# Shaping a helical minibinder against the chaperone Skp

The starting design is a 64-residue minibinder with three helices, lying against helices of Skp, a periplasmic chaperone for outer membrane proteins, from Ferrimonas. Every structure and outcome here is a computer prediction, and none has been measured at the bench.

Target sequence: MKKVIATAALMLATLAPAAHAEQKIAVIDMGAVIAQHPEREAVAQKMEQDFAERIAAVRSLQEELQELAQKMQKDAALMSDAQKTEMERKGQSLQADLQLKGQALEEDMQKRQNDEQRKILMQVQGAIQTVAEQGGYDIVLEARSVVFADEQHNISAKVLEAVTKGN

Starting design: SEEEEERAVRERFVEALRARGHPDPEKVAEILMRLLRALRQFYRQFGPPGDDEQYERFAELLAR

Computed backbone of the complex, before any changes:
Amino acid sequence: MKKVIATAALMLATLAPAAHAEQKIAVIDMGAVIAQHPEREAVAQKMEQDFAERIAAVRSLQEELQELAQKMQKDAALMSDAQKTEMERKGQSLQADLQLKGQALEEDMQKRQNDEQRKILMQVQGAIQTVAEQGGYDIVLEARSVVFADEQHNISAKVLEAVTKGN
Amino acid sequence: SEEEEERAVRERFVEALRARGHPDPEKVAEILMRLLRALRQFYRQFGPPGDDEQYERFAELLAR
């Protein structure tokens, strides 16, 4: 009994170095890496450029609807019944067009935002994997989920550098 | 809160549109607010942290 227990303990002790392999943990501030992403401003500028005409078109429809309403109010006494009916139909058409184009623009802007965000997250995820492999890290935690980590465990700057280099 | 801020901006849009004679100021204001919200979310993700300057510029642009 005692010799069998001692032999089992020795075998466990000889395996412990290999089985006890230390977990090397890094932390990352994902918000900081995304906020400092080198392409952020270029993405914002391109979005403004790509949507500028459609934003202007929505504003033009709003202005056209307003001008029509003011003309009807100003000139109502001088208008035939046929003229009033046509201007009311035009107003309904402008309102419907404004709603259609405004909703489509909102949806397209949201889709573009989601696509650009996904692209940036994929780049950061790839950079995290590269930095983790190079540093021998087994687990990377979000810094905001961690009460304390020594600065030497923070890979945010290395990940940001890797994202910049991979562009 | 952000919900209270958006409600206040929507009410200002409605009042401005009503004062200018729009036929359905609440419906138009809703369309403009949805666009403004999409822009705000975009600039929060891709613009400078904690800066709503682009949101305010678009709010002014959309209000006439």

The binder's second helix runs along the target from Gln95 to Ile120, and its far end also meets the target's Arg40 to Glu48. The first helix and the loop after it rest near the target's Gln66, while the third helix reaches the target's Arg59. Each round makes one substitution in the best design so far and is judged against that design.

## The end of helix 2 and the contacts of helix 3

Round one is F46Y. The binder's Phe46 packs against the target's Val43, Gln113, Glu116, Gln117 and Ile120, and its backbone hydrogen-bonds to the target's Arg40. The substitution is predicted to be deleterious. The binder no longer has a reliable placement, perhaps because the site cannot accommodate an added hydroxyl.

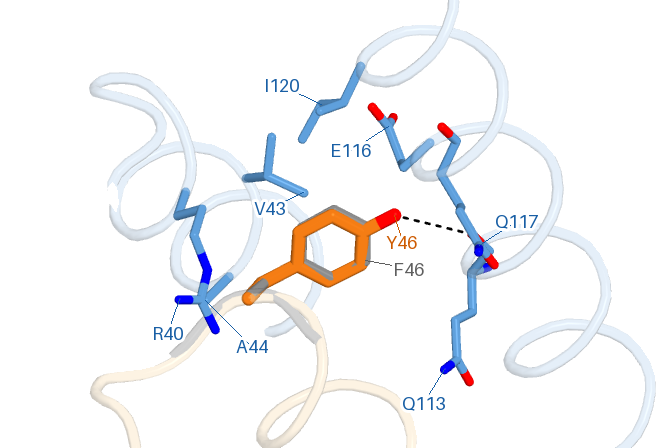
F46Y among the target's Val43, Gln113, Gln117 and Ile120, with the old side chain gray, the new one orange and target residues blue. These views use one predicted model apiece and draw its polar contacts as dashes; some don't hold up in repeat predictions, and the text doesn't count them.

G47E changes the next residue, a loop glycine whose backbone also hydrogen-bonds to the target's Arg40. This is predicted to be strongly deleterious, and again no dependable binding arrangement emerges. Glycine can adopt backbone angles that strain other residues, and the turn out of the helix may need that freedom.

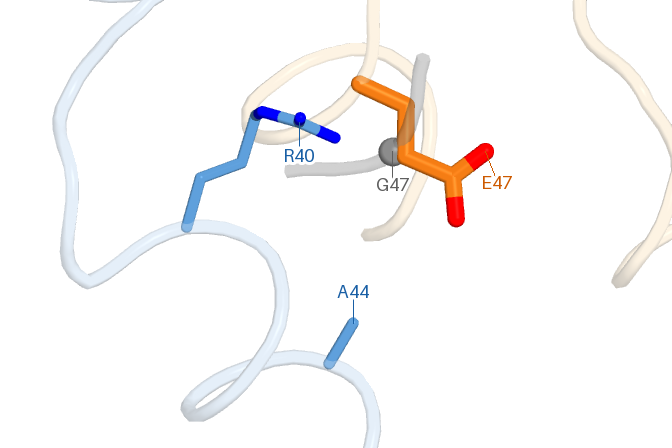
G47E beside the target's Arg40 and Ala44.

In helix 3, L62F replaces a leucine that only grazes the target's Arg59 and Gln62. The prediction is strongly beneficial, and Phe62 is carried forward. Its backbone hydrogen-bonds to the target's Gln62, which the binder's Leu32 now touches too. Since the new bond does not involve the ring, the larger side chain may help indirectly, by settling the helices against the target.

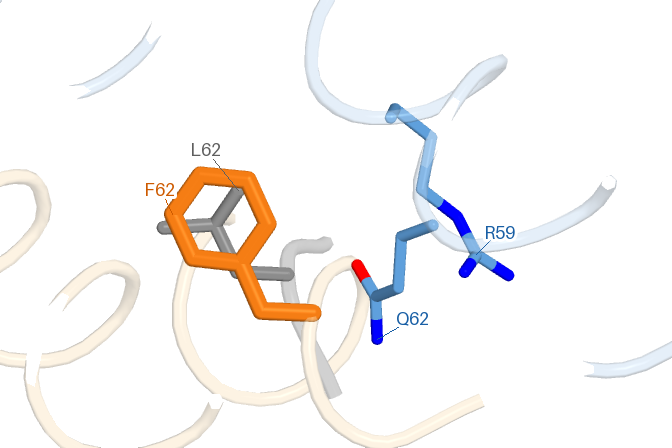
L62F with the target's Arg59 and Gln62.

Q45E returns to helix 2, where Gln45 packs against and hydrogen-bonds to the target's Gln113 and Gln117, with its backbone bonded to the target's Arg40. A strongly deleterious effect is predicted, and the binder's position becomes uncertain. Glutamate has nearly the same shape, but it cannot donate a side-chain hydrogen bond and brings negative charge near the target's Glu116. Either could explain the loss.

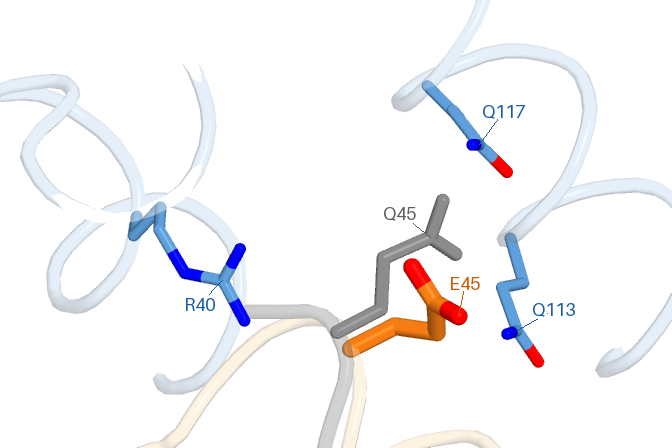
Q45E with the target's Arg40, Gln113 and Gln117.

Next comes L61Y, at a leucine that lies against the target's Arg59 and bonds to it through the backbone. The change is predicted to be beneficial, so Tyr61 joins Phe62 in the best design so far. The tyrosine keeps the packing, though not the backbone bond. An aromatic ring offers arginine a broad, flat surface, which plausibly accounts for the gain.

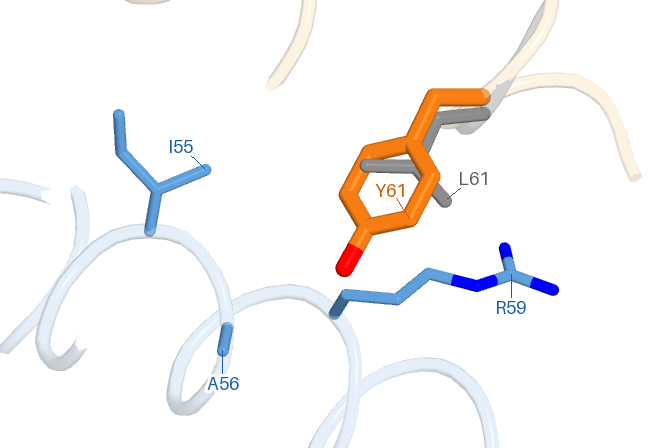
L61Y near the target's Ile55, Ala56 and Arg59.

## Along helix 2 and its flanking loops

R34M removes the charge from an arginine that rests against the target's Glu106. It is predicted to be strongly deleterious. The binder shifts, leaving Met34 against the target's Glu88, Gly91 and Gln92, while its Phe42, Tyr43 and Gln45 each lose a contact. Attraction between the arginine and glutamate may help keep the helix in register.

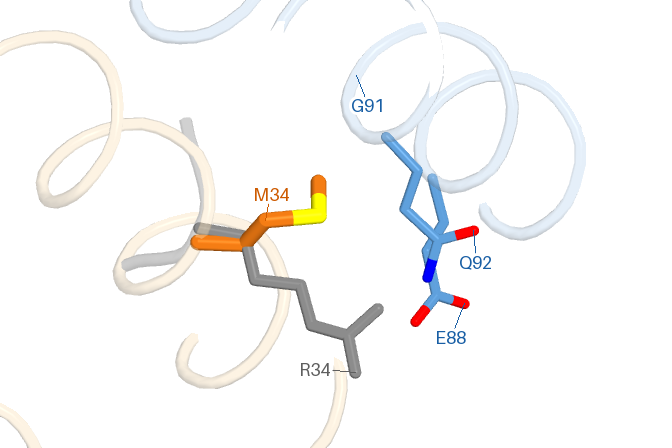
R34M with the target's Glu88, Gly91 and Gln92, the previous binder superimposed on the new model.

D24W puts a large ring in place of a loop aspartate that just brushes the target's Gln95. The predicted effect is neutral, and Asp24 stays. Tryptophan covers the target's Gly91, Gln92 and Gln95, and the binder's Ile31 reaches the target's Leu98, but the binder's Lys27 loses its hydrogen bond to the target's Gln99. These changes may cancel out.

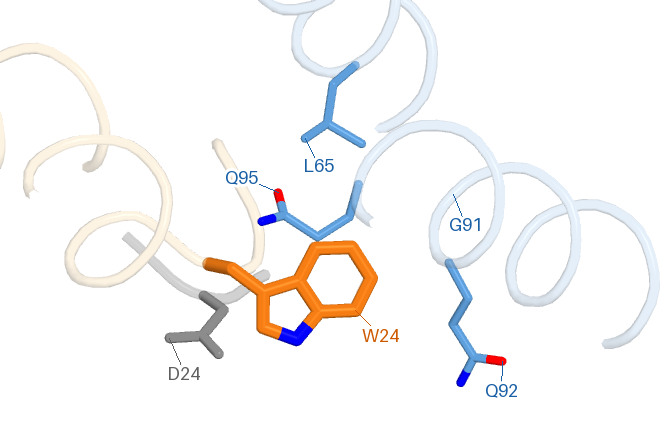
D24W near the target's Gly91, Gln92 and Gln95.

With I31L, an isoleucine touching the target's Gln99 becomes its isomer. This too is predicted to be neutral and is not kept. Leucine adds contact with the target's Leu98 and Gly102, and the binder's Arg34 forms a salt bridge with the target's Glu106, while the binder's Lys27 trades its hydrogen bond for simple packing. Either side-chain shape seems to fit.

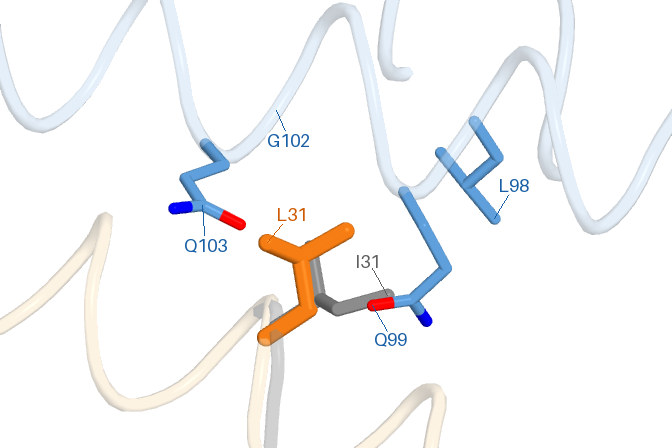
I31L with the target's Leu98, Gln99 and Gly102.

Y43F strips the hydroxyl from a tyrosine that packs against the target's Met47 and hydrogen-bonds to its Glu48. The prediction is again neutral, leaving Tyr43 in place. Phenylalanine rests against that glutamate without bonding to it, which suggests the hydrogen bond adds little, perhaps because water competes for it.

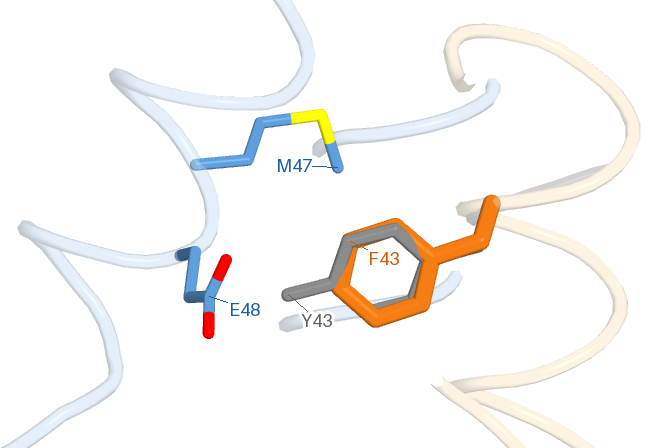
Y43F beside the target's Met47 and Glu48.

V28L enlarges a valine that contacts the target's Gln95 and Leu98. Predicted to be neutral, it is also set aside. Leucine lies between the target's Leu65 and Leu98, while the binder's Tyr43 loses touch with the target's Met47. The patch apparently accepts either hydrophobic residue.

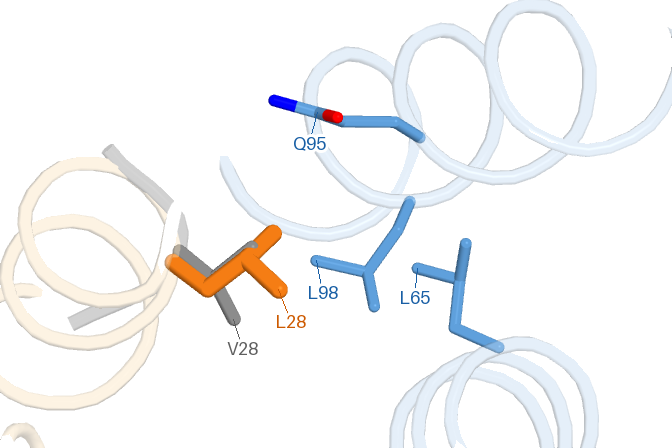
V28L with the target's Leu65, Gln95 and Leu98.

The following round tries L39F, where leucine sits against the target's Met109. This substitution is predicted to be deleterious. The ring reaches the target's Met47 and Ile55 as well, and the binder's Tyr61 and Phe62 gain contacts, but its Leu32 leaves the target's Gln62. The contacts do not readily explain the decline, although extra bulk could strain the fit.

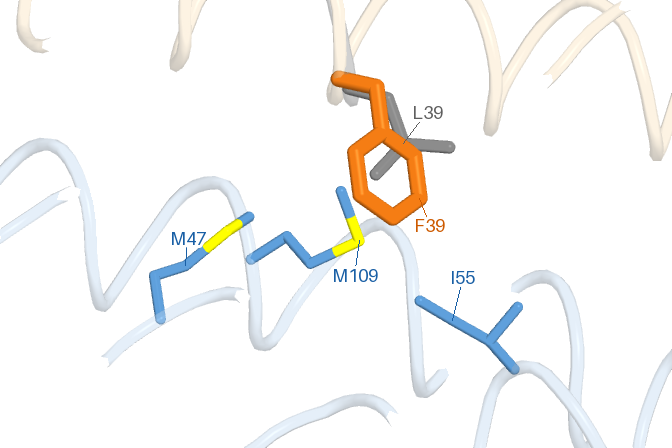
L39F among the target's Met47, Ile55 and Met109.

R34H revisits the arginine lying against the target's Glu106. The result is predicted to be strongly deleterious. Histidine still touches the glutamate, so contact alone seems insufficient. Neither methionine nor the shorter, mostly uncharged histidine supplies a positive charge on a long side chain, which is probably what this position needs.

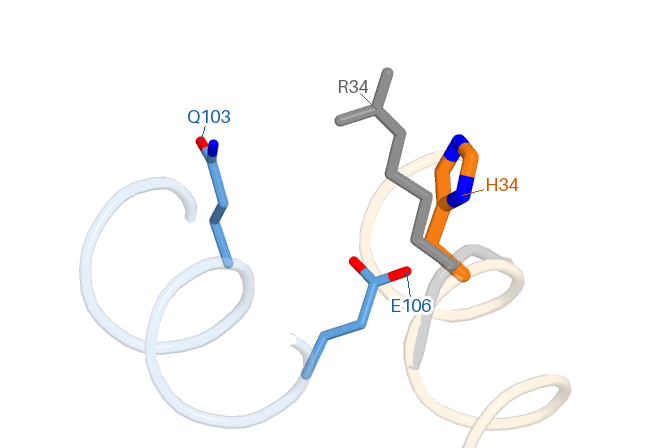
R34H with the target's Gln103 and Glu106.

## The tail, the end of helix 2 and helix 3

R64L alters the binder's C-terminal residue, whose backbone hydrogen-bonds to the target's Arg59. A deleterious effect is predicted. Leucine makes only glancing contact with the target's Gln62, and the binder's Lys27, Leu32 and Leu35 lose contacts, although other residues gain some. A hydrophobic residue may sit poorly at the chain's end and disturb the backbone bond.

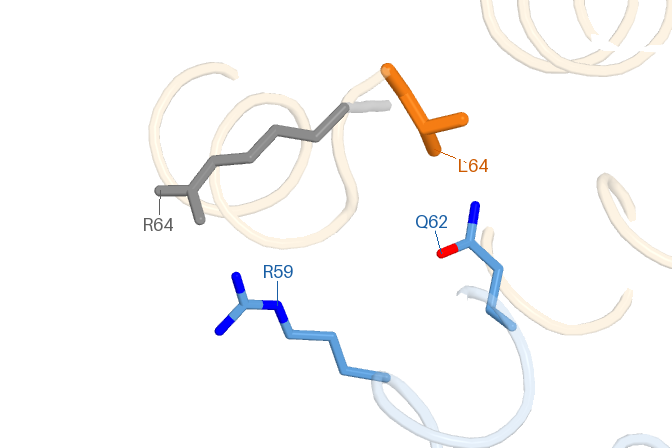
R64L near the target's Arg59 and Gln62.

F46L tests the phenylalanine now nestled among the target's Val43, Ala44, Gln113, Glu116, Gln117 and Ile120. It is predicted to be strongly deleterious. Leucine keeps much of this packing and bonds to the target's Arg40 through its backbone, but no longer reaches the target's Ala44 or Ile120. Together with the tyrosine result, this suggests a site that needs the full ring with no polar tip.

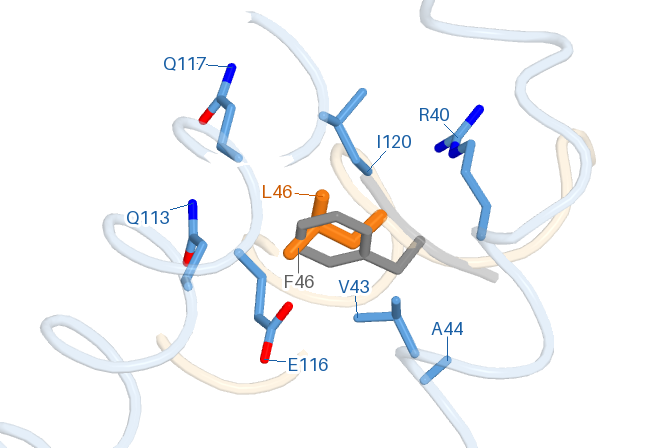
F46L among the target's Val43, Ala44, Gln113, Glu116, Gln117 and Ile120.

Q54N shortens a helix 3 glutamine that is only lightly in touch with the target's Glu48. The change is predicted to be neutral, and Gln54 remains. Asparagine makes no consistent contact, so there was probably little here to lose.

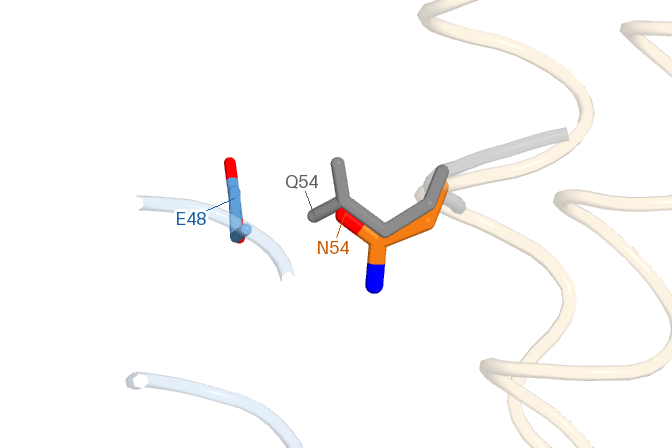
Q54N near the target's Glu48.

## The first loop and the middle of helix 2

H22V replaces a loop histidine that packs against the target's Gln62, Leu65 and Gln66. The prediction is beneficial, and Val22 enters the best design so far. Valine retains contact with the target's Leu65 and Gln66. The binder's Leu17 now meets that same glutamine, and its Arg20 forms a backbone-to-backbone hydrogen bond with the target's Gln70. A compact hydrophobic residue may let helix 1 sit closer, outweighing contacts lost by the binder's Val28 and Leu35.

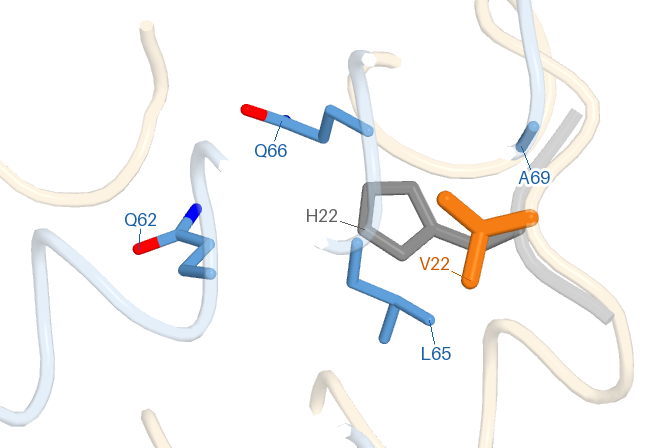
H22V with the target's Gln62, Leu65, Gln66 and Ala69.

L35I moves the branch point of a leucine lying against the target's Val58 and Leu105. It is predicted to be neutral, so Leu35 stays. Isoleucine keeps both contacts and adds the target's Gly102, while the binder's Tyr43 slips off the target's Ala44. Hydrophobic character seems to matter more here than branching.

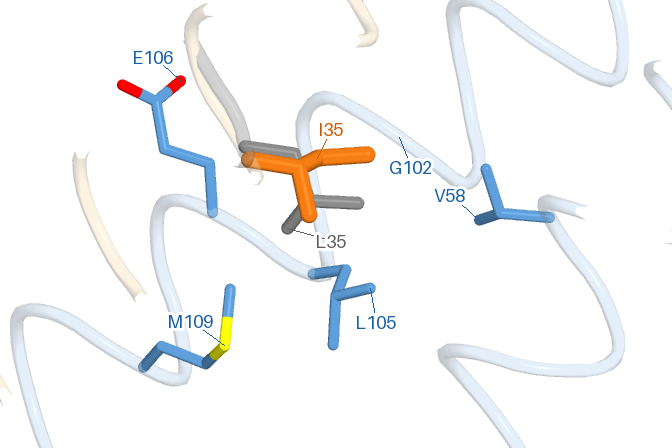
L35I with the target's Val58, Gly102 and Leu105.

## What this target wants from a binder

The best design overall combines L62F, L61Y and H22V. It is predicted to be a large improvement on the start, with a confidently modelled interface.

Final design: SEEEEERAVRERFVEALRARGVPDPEKVAEILMRLLRALRQFYRQFGPPGDDEQYERFAEYFAR

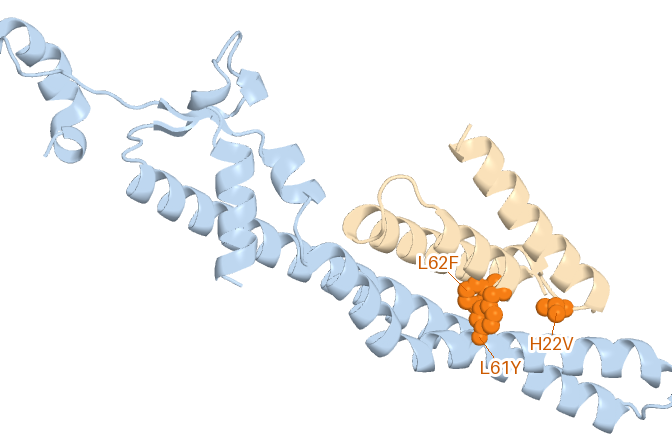
The final complex, with the target pale blue, the binder pale orange and the side chains that differ from the start as orange spheres.

The predictions favor a precise fit at the end of the binder's second helix: Gln45 to hydrogen-bond with the target's Gln113 and Gln117, Phe46 to reach between its Val43 and Ile120, and Gly47 to make the turn beside its Arg40. They also favor the binder's long, positive Arg34 opposite the target's Glu106.

Around the target's Arg59 and Gln62, the models prefer aromatic residues at binder positions 61 and 62, with arginine retained at 64. Near the target's Leu65 and Gln66, they prefer a compact valine at binder position 22. Binder positions 28, 31 and 35 tolerate the aliphatic swaps tried, and position 43 accepts either tyrosine or phenylalanine.

The predictions argue against glutamate at binder positions 45 and 47, a smaller or hydroxyl-bearing side chain at 46, loss of the charge at 34, an aromatic ring at 39 and leucine at 64. Extra contact alone, as with tryptophan at 24, does not guarantee better predicted binding.